# A Nanobody on Histidinol-Phosphate Aminotransferase, Residue by Residue

Picture a patch of protein surface where the end of a helix runs into a glycine-containing loop, with a second glycine-rich loop beside it and another helix closing one side. Arginines and aspartates are scattered across it. This is the surface our binder covered on bacterial histidinol-phosphate aminotransferase, an enzyme of histidine biosynthesis. The binder is a nanobody, a single antibody domain that reaches its target mainly through three loops, CDR1 to CDR3. The structures are models, and every verdict on binding is a computed estimate, not a measurement.

Target: MRQPFTVNTLAQAAAAVAIDLQDEVERRVERTAVERKHVVGELRARGLRVADSQANFCWVELGGRDDRTICDELARRGVIVRAGSALGGPGHLRVTFGTRAENDRFLAALDAALAAGGGDRADRPVSRNR

Starting binder: QVQLVETGGGLVQAGGSLRLSCAASGRPIKDYSMAWFRQAPGTEREFVALIYFGGYTKYADSVKGRFVISRDNDKNMAYLQMNSLKSEDTAIYYCGAARYFGPNEEEIKKRVDYWGQGTQVTVSS

The predicted pose of the binder on its target:
């Protein structure tokens, strides 16, 4: 009697593992898409220009503000994003989508940073402290 | 510094139309959000319409469907097209500019960085 179940059983187990991994990837893709829609929508509702994205991040234009200054303000509020200047995109932030709670914390911190007038160099007189 | 000058006000019959213009100077408005406010005698200045630098718009409920805000960044202008005017629309209209208005309508007025001097709109019955 040849091994009627050894080869079939191993192939079935490998297929079951492969299906489980594919399901996990699909759940992660769907969660990212949900959070992308939420964050991009909330940023646009705030009047910020956001390029369309199919990635796990987006680029947010800051309306002539210095991205490093805004990034520092966000960091002081416990929010870490990437300043565009480090990535060849000055005046922008790169925002990676996280959990709903992380994303909403980012949105609240961004509101506070932008409302405080931080990073708005266009209307600021030049300092004479040279 | 941004300076704002409103034009286009005047006397108009109820049901008529006017187009207000807001000419900006000093800086390009492409990085600013622009808003219109109005003030009738004995009242506080109230929000009318907003166009964000990104192009999205908001309107007060009292003017939705009748007023249209727009901008022309190349000419450094914002506009308010006012249609189907009512006597209740009689007010001094002010243009405002800000770097950030946020999503909260109640906070728009206090976030205005630069105000124009205003233009009178009078709607007769």
């Amino acid at each position: 009697m040849r091994q009627p179940f050894t080869v079939n059983t191993l192939a079935q187990a490998a297929a079951a593992v492969a299906i489980d991994l594919q399901d996990e990837v699909e759940r992660r893709v769907e969660r990212t898409a949900v959070e992308r829609k939420h964050v991009v929508g909330e940023l646009r509702a705030r009047g910020l220009r956001v390029a369309d994205s199919q990635a796990n991040f987006c680029w947010v234009e800051l309306g002539g503000r210095d991205d490093r200054t805004i990034c520092d303000e966000l960091a002081r509020r416990g929010v870490i994003v990437r300043a565009g200047s480090a990535l060849g995109g000055p005046g922008h932030l790169r925002v990676t989508f996280g959990t709903r709670a992380e994303n909403d914390r980012f949105l609240a911190a961004l509101d506070a940073a932008l409302a405080a007038g931080g990073g708005d160099r266009a209307d600021r007189p030049v300092s004479r402290n040279r | 510094q941004v300076q704002l000058v409103e034009t286009g006000g005047g006397l108009v019959q109820a049901g008529g139309s006017l187009r207000l213009s807001c000419a900006a100077s000093g800086r390009p408005i492409k990085d600013y959000s622009m808003a219109w406010f109005r003030q009738a005698p004995g009242t506080e200045r109230e929000f009318v319409a907003l166009i964000y630098f990104g192009g999205y718009t908001k309107y007060a409920d009292s003017v939705k469907g009748r007023f249209v805000i727009s901008r022309d960044n190349d000419k450094n202008m914002a506009y308010l097209q006012m249609n189907s005017l009512k006597s209740e629309d009689t007010a001094i209209y002010y243009c405002g500019a800000a770097r950030y208005f946020g999503p909260n309508e109640e906070e728009i007025k206090k976030r205005v960085d630069y105000w124009g001097q205003g233009t009178q709109v009078t709607v007769s019955s």

Both chains are numbered sequentially as shown, not by an antibody scheme.

On the target, Arg44 and Arg46 lie on the first helix, Gly47 to Arg49 in the loop after it, Gly63 to Arg65 in the second loop, and Asp111, Leu114 and Ala115 on the other helix. On the starting binder, CDR1 and CDR2 covered the two loops, while CDR3 reached Asp120 and the second helix. Each step below was made on the parent, meaning the best design so far.

## CDR1, CDR2 and Arg99 over the two loops

The first step was D31Y + Y56R. In CDR1, Asp31 packed on the target's Gly63. In CDR2, Tyr56 hydrogen-bonded to Arg44 and packed on Arg44 and Gly47. It was through D31Y + Y56R that the binder was modified, and its predicted affinity for the target rose. Tyr31 now covered both Gly63 and Gly64, while Arg56 kept only its packing on Arg44. The larger aromatic surface at 31 probably helped, though the pair was never split. This design became the parent.

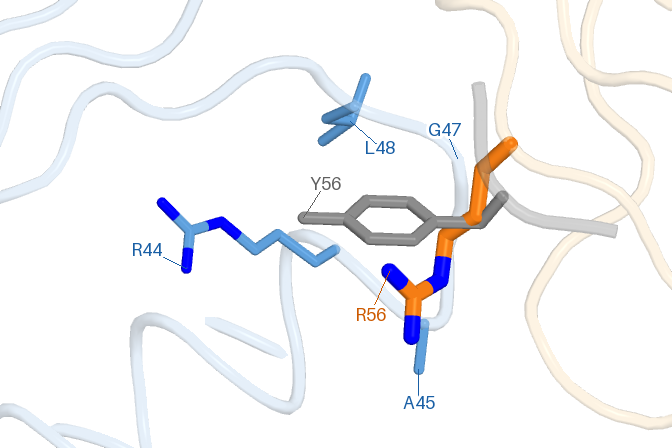
Close-up of Y56R, with the old side chain in gray, the new one in orange and target residues Arg44, Ala45, Gly47 and Leu48 in blue. Only one of the repeated predictions is pictured each time, with dashes for its possible hydrogen bonds; the discussion ignores those that don't recur across predictions.

Next came R27Q + R99D. Arg27 formed a salt bridge with the target's Asp123. Arg99, in CDR3, formed another with Asp120, and also bonded to the backbone of Gly63 through its side chain and to Arg65 through its own backbone. Variant R27Q + R99D, scored against the target: a large predicted loss in affinity. The model gave no trustworthy placement, so new contacts can't be read. Putting a negative charge beside Asp120 is a likely cause. The parent stayed.

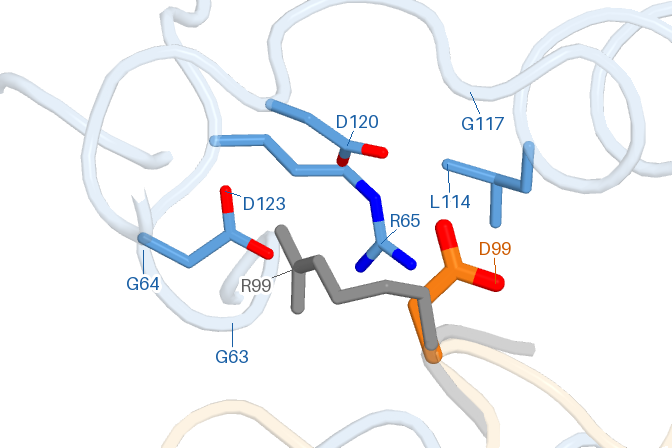
Close-up of R99D, laid onto the earlier design's pose, with target residues including Gly63, Arg65 and Asp120.

The third step paired Y32H + G54P. Tyr32 hydrogen-bonded to the target's Asp123, and Gly54 made only light contact with Gly47 and Arg49. With Y32H + G54P introduced, the predicted verdict for binding was severe impairment. Again the binder could not be placed reliably. Proline is much stiffer than glycine, and that may have disturbed the CDR2 loop, but His32 can't be excluded. The parent was unchanged.

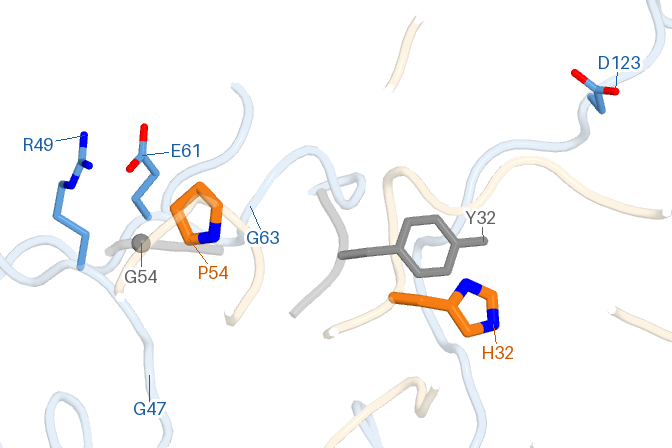
Close-up of G54P and Y32H, with target residues including Gly47, Arg49 and Asp123.

Then Y52D + F53L. Tyr52's side chain bonded to the backbone of the target's Ala45 and packed on Arg46 and Gly47, while Phe53 packed on Leu48 and Gly63. Through Y52D + F53L the binder was modified, and its predicted affinity fell sharply. No dependable pose came back. Leucine offers a smaller, non-aromatic surface, which may have been too little here. The parent was kept.

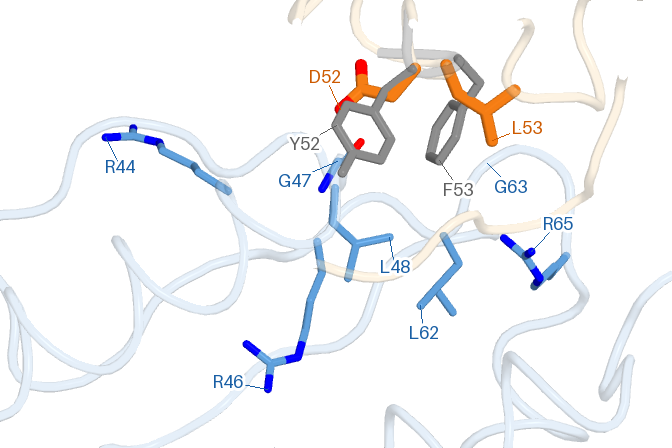
Close-up of F53L and Y52D, laid onto the earlier design's pose, with target residues including Arg46, Gly47, Leu48 and Gly63.

Arg99 was replaced again in G26V + R99N. Gly26 had no steady contact with the target, and Arg99 still held Gly63, Arg65 and Asp120. Variant G26V + R99N, scored against the target: another large predicted loss. The pose was too uncertain to interpret. Asparagine carries no charge, so it can't replace the salt bridge with Asp120, though Val26 may have contributed. The parent stood.

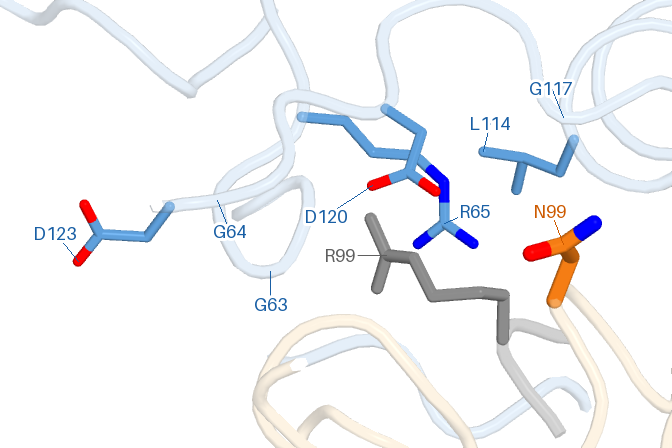
Close-up of R99N, with target residues including Gly63, Arg65 and Asp120.

## CDR2 along Ala45, Gly47 and Arg49

Y32M + Y52D came next. Tyr32 still bonded to the target's Asp123, and Tyr52 to the backbone of Ala45. With Y32M + Y52D in place, the predicted verdict was improvement. Met32 made no steady contact, and Asp52 packed only on Gly47. Around them, though, Gly54 gained a backbone-to-backbone hydrogen bond with Gly47, and Arg56 swung from Arg44 to Ala45, bonding to its backbone. The smaller Asp52 may have made room for this. Since Asp52 did well here, Leu53 looks the likelier culprit in the earlier pair. This became the new parent.

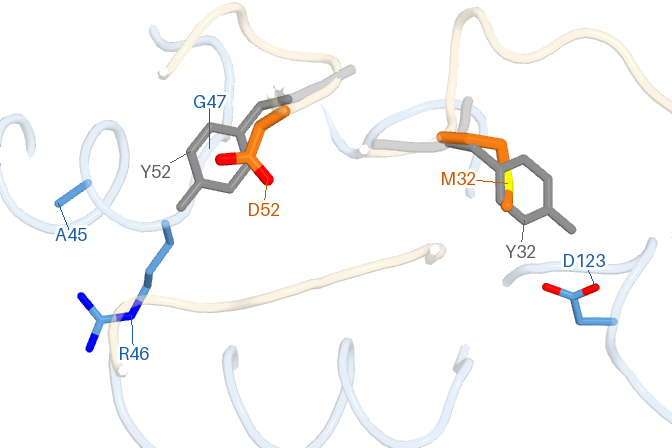
Close-up of Y52D and Y32M, with target residues Ala45, Arg46, Gly47 and Asp123.

The next step, G54N + R56N, touched both of those new bonds: Gly54 to Gly47, and Arg56 to Ala45, where Arg56 also packed on Ala45 and Arg46. It was through G54N + R56N that the binder was modified, and its predicted affinity dropped a long way. Asn54 bonded to Gly47's backbone through its side chain and packed on Arg49, but Asn56 only grazed Gly47. The whole pose shifted, costing Tyr31 and Arg99 their contacts with Gly63. Asparagine is shorter than arginine, and probably could not reach Ala45. The parent remained.

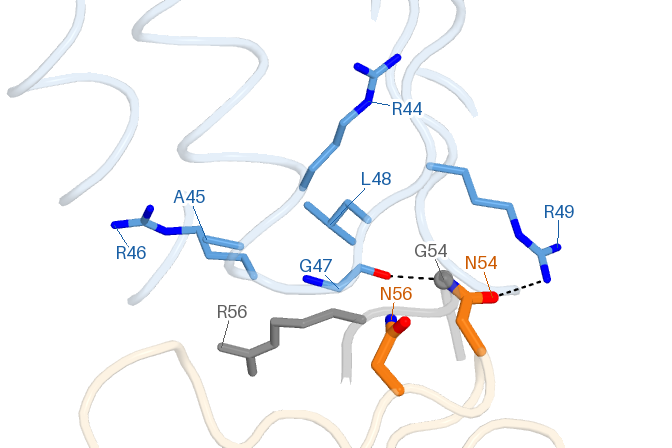
Close-up of G54N and R56N, with target residues including Ala45, Arg46, Gly47 and Arg49.

In F53S + G54P, Phe53 packed on the target's Leu48 and Gly63 and bonded to Arg49 through its own backbone, next to Gly54 on Gly47. Variant F53S + G54P, scored against the target: a large loss in predicted affinity. No reliable interface emerged. Serine is small and polar, a poor cover for Leu48, but Pro54 was changed alongside it. The parent held.

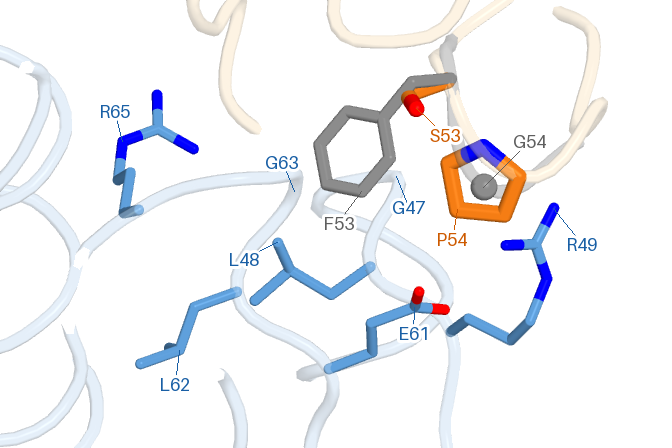
Close-up of F53S and G54P, laid onto the earlier design's pose, with target residues including Gly47, Leu48, Arg49 and Gly63.

## From the glycine loop to the Asp111 helix

Y31D + Y100W worked at two separate places. Tyr31 packed on the target's Gly63 and Gly64. Tyr100, in CDR3, packed on Arg46, Asp111, Leu114 and Ala115 and hydrogen-bonded to Asp111. With Y31D + Y100W introduced, the prediction was marked impairment. The model could not settle on a pose. Tryptophan is bulkier than tyrosine and may not have fitted, although Asp31 also gave up aromatic surface. The parent was retained.

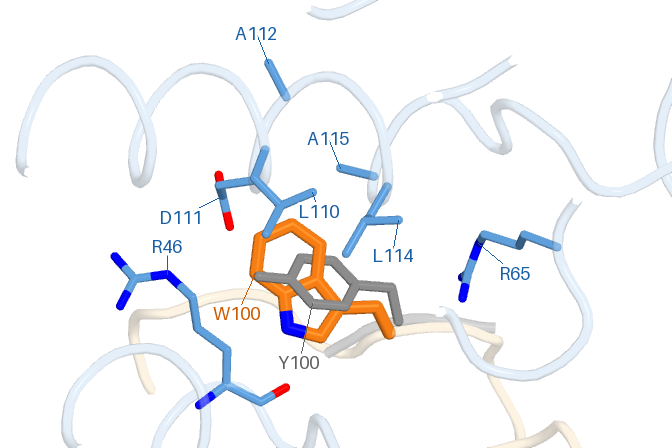
Close-up of Y100W, laid onto the earlier design's pose, with target residues including Arg46, Asp111, Leu114 and Ala115.

G54A + Y100I returned to two residues already met: Gly54, bonded to the target's Gly47, and Tyr100, against the Asp111 helix. Through G54A + Y100I the binder was modified, and predicted affinity fell heavily. Here too the placement was unreliable. Isoleucine can pack, but it can't hydrogen-bond to Asp111 through its side chain. Ala54's share is unknown. The parent did not change.

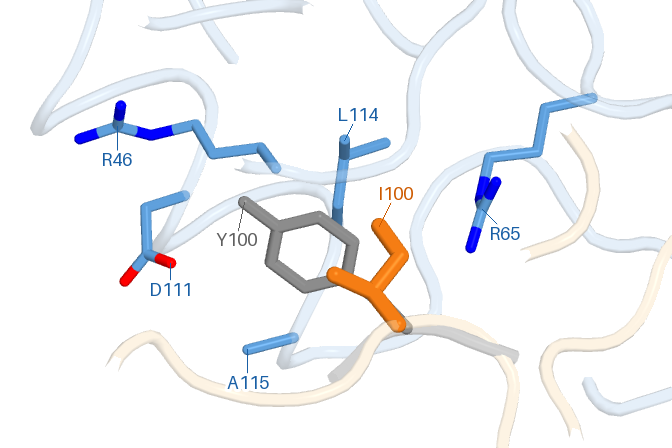
Close-up of Y100I, laid onto the earlier design's pose, with target residues Arg46, Arg65, Asp111, Leu114 and Ala115.

Y31M + F53V replaced both aromatics over the glycine loop: Tyr31 on Gly63 and Gly64, Phe53 on Leu48 and Gly63. Variant Y31M + F53V, scored against the target: a large predicted loss. Met31 kept only Gly64 and Val53 only Gly63. The pose moved, and Arg99 lost its bond to Gly63. Less aromatic surface is the simplest explanation. The parent stayed in place.

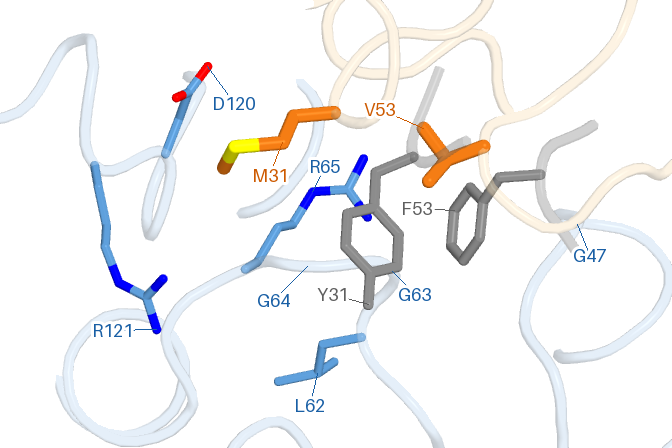
Close-up of F53V and Y31M, with target residues including Gly47, Gly63, Gly64 and Arg65.

P103G + Y114G trimmed CDR3. Pro103 packed on the target's Arg46, and Tyr114 lightly brushed Asp123. With P103G + Y114G made, the predicted verdict was strong impairment. No pose could be trusted. Glycine has no side chain to pack with, yet the lost contacts were few and don't fully explain so large a drop. The parent carried on.

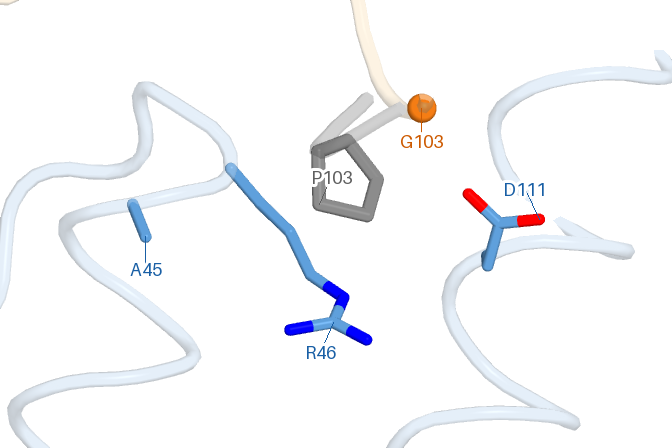
Close-up of P103G, laid onto the earlier design's pose, with target residues Ala45, Arg46 and Asp111.

## Position 53 and its neighbours in CDR1 and CDR2

F53W + E107D followed. Phe53 was on Leu48 and Gly63, with its backbone bonded to Arg49; Glu107 had no steady contact with the target. Through F53W + E107D the binder was modified, and its predicted affinity rose. Trp53 packed on Leu48, Arg49, Glu61, Leu62 and Gly63 and kept the backbone bond. Tyr31 gained a hydrogen bond to Glu61, while Asp107 still touched nothing steadily. The wider aromatic surface of tryptophan is the likely reason. This design became the parent.

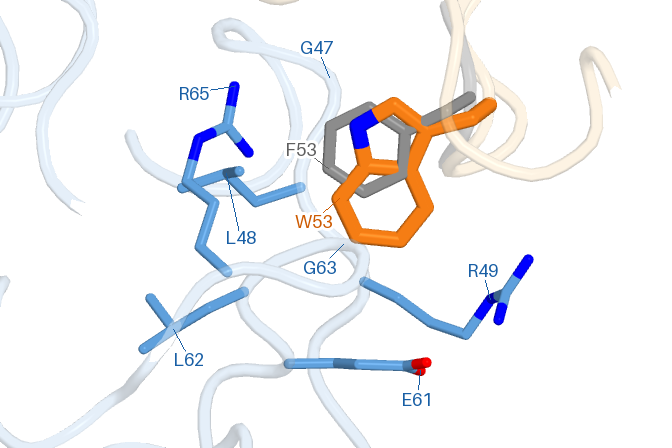
Close-up of F53W, with target residues including Leu48, Arg49, Glu61, Leu62 and Gly63.

Y31L + P103S came next, replacing Tyr31, now bonded to the target's Glu61 and packed on Gly63 and Gly64, and Pro103, packed on Arg46. Variant Y31L + P103S, scored against the target: a steep predicted loss. Leu31 only skimmed the two glycines, and the bond between Gly54 and Gly47 disappeared. Ser103 still packed on Arg46, and on Ala45 too. Leucine can't hydrogen-bond to Glu61 through its side chain, so position 31 is the likelier source. The parent was kept.

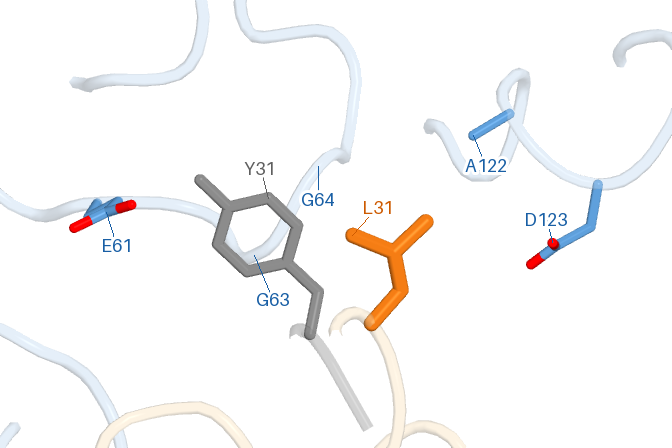
Close-up of Y31L, with target residues including Glu61, Gly63 and Gly64.

In R27E + G54R, Arg27 no longer had a steady contact with the target, while Gly54 held its backbone bond to Gly47. With R27E + G54R introduced, the predicted verdict was severe impairment. The pose was not dependable. Arg54 would bring bulk and positive charge close to Arg49, a plausible problem, though Glu27 remains a possible contributor. The parent stayed.

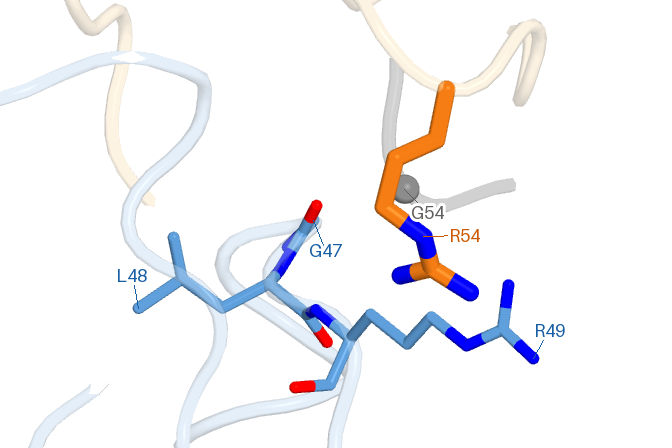
Close-up of G54R, with target residues Gly47, Leu48 and Arg49.

R27K + Y31P paired the same idle Arg27 with Tyr31, on the target's Glu61, Gly63 and Gly64. Through R27K + Y31P the binder was modified, and its predicted affinity fell far. Lys27 made no steady contact, and Pro31 merely grazed Gly63. Lysine keeps arginine's charge, so the loss of tyrosine's aromatic ring and hydroxyl is the likelier cause. The parent was not replaced.

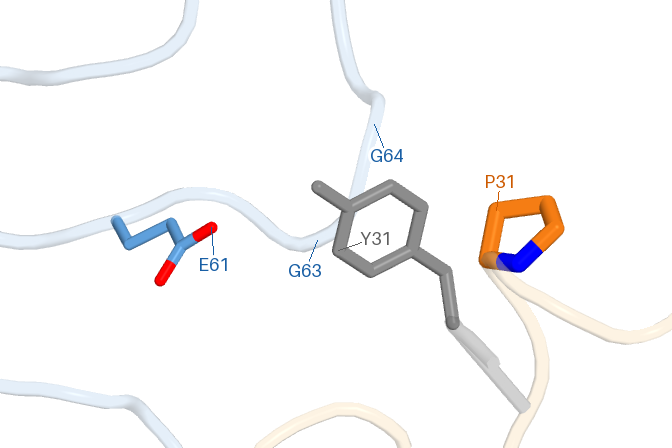
Close-up of Y31P, with target residues Glu61, Gly63 and Gly64.

The best design overall was therefore the one from F53W + E107D, which also carried D31Y, Y56R, Y32M and Y52D. It was predicted to bind far better than the starting binder.

Final binder: QVQLVETGGGLVQAGGSLRLSCAASGRPIKYMSMAWFRQAPGTEREFVALIDWGGRTKYADSVKGRFVISRDNDKNMAYLQMNSLKSEDTAIYYCGAARYFGPNEEDIKKRVDYWGQGTQVTVSS

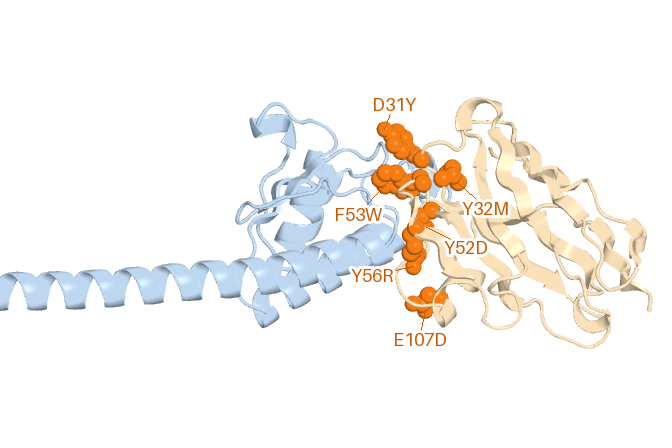
The whole final complex, with the target in pale blue, the binder in pale orange and the side chains that differ from the start as orange spheres.

## What this surface wants from a binder

The predictions favored broad aromatic cover over the glycine loop. Position 53 called for a large aromatic: tryptophan came with a gain, while leucine, serine and valine all came with losses. Position 31 favored tyrosine, which could pack on Gly63 and Gly64 and bond to Glu61; aspartate, methionine, leucine and proline all sat in losing pairs.

At position 99, the predictions favored arginine's positive charge near Asp120, and at 100 a tyrosine against Asp111, Leu114 and Ala115. Position 54 favored glycine beside Gly47: asparagine, proline, alanine and arginine each appeared only in losing pairs. Arginine at 56 served well by reaching Ala45, and a small aspartate at 52 was compatible with that. Proline at 103 is worth keeping, on weaker evidence.

What to avoid, then, is shrinking the aromatics, reversing or removing the charge at 99, and crowding position 54. Every step changed two residues at once, so these are strong hints about single positions, not proofs.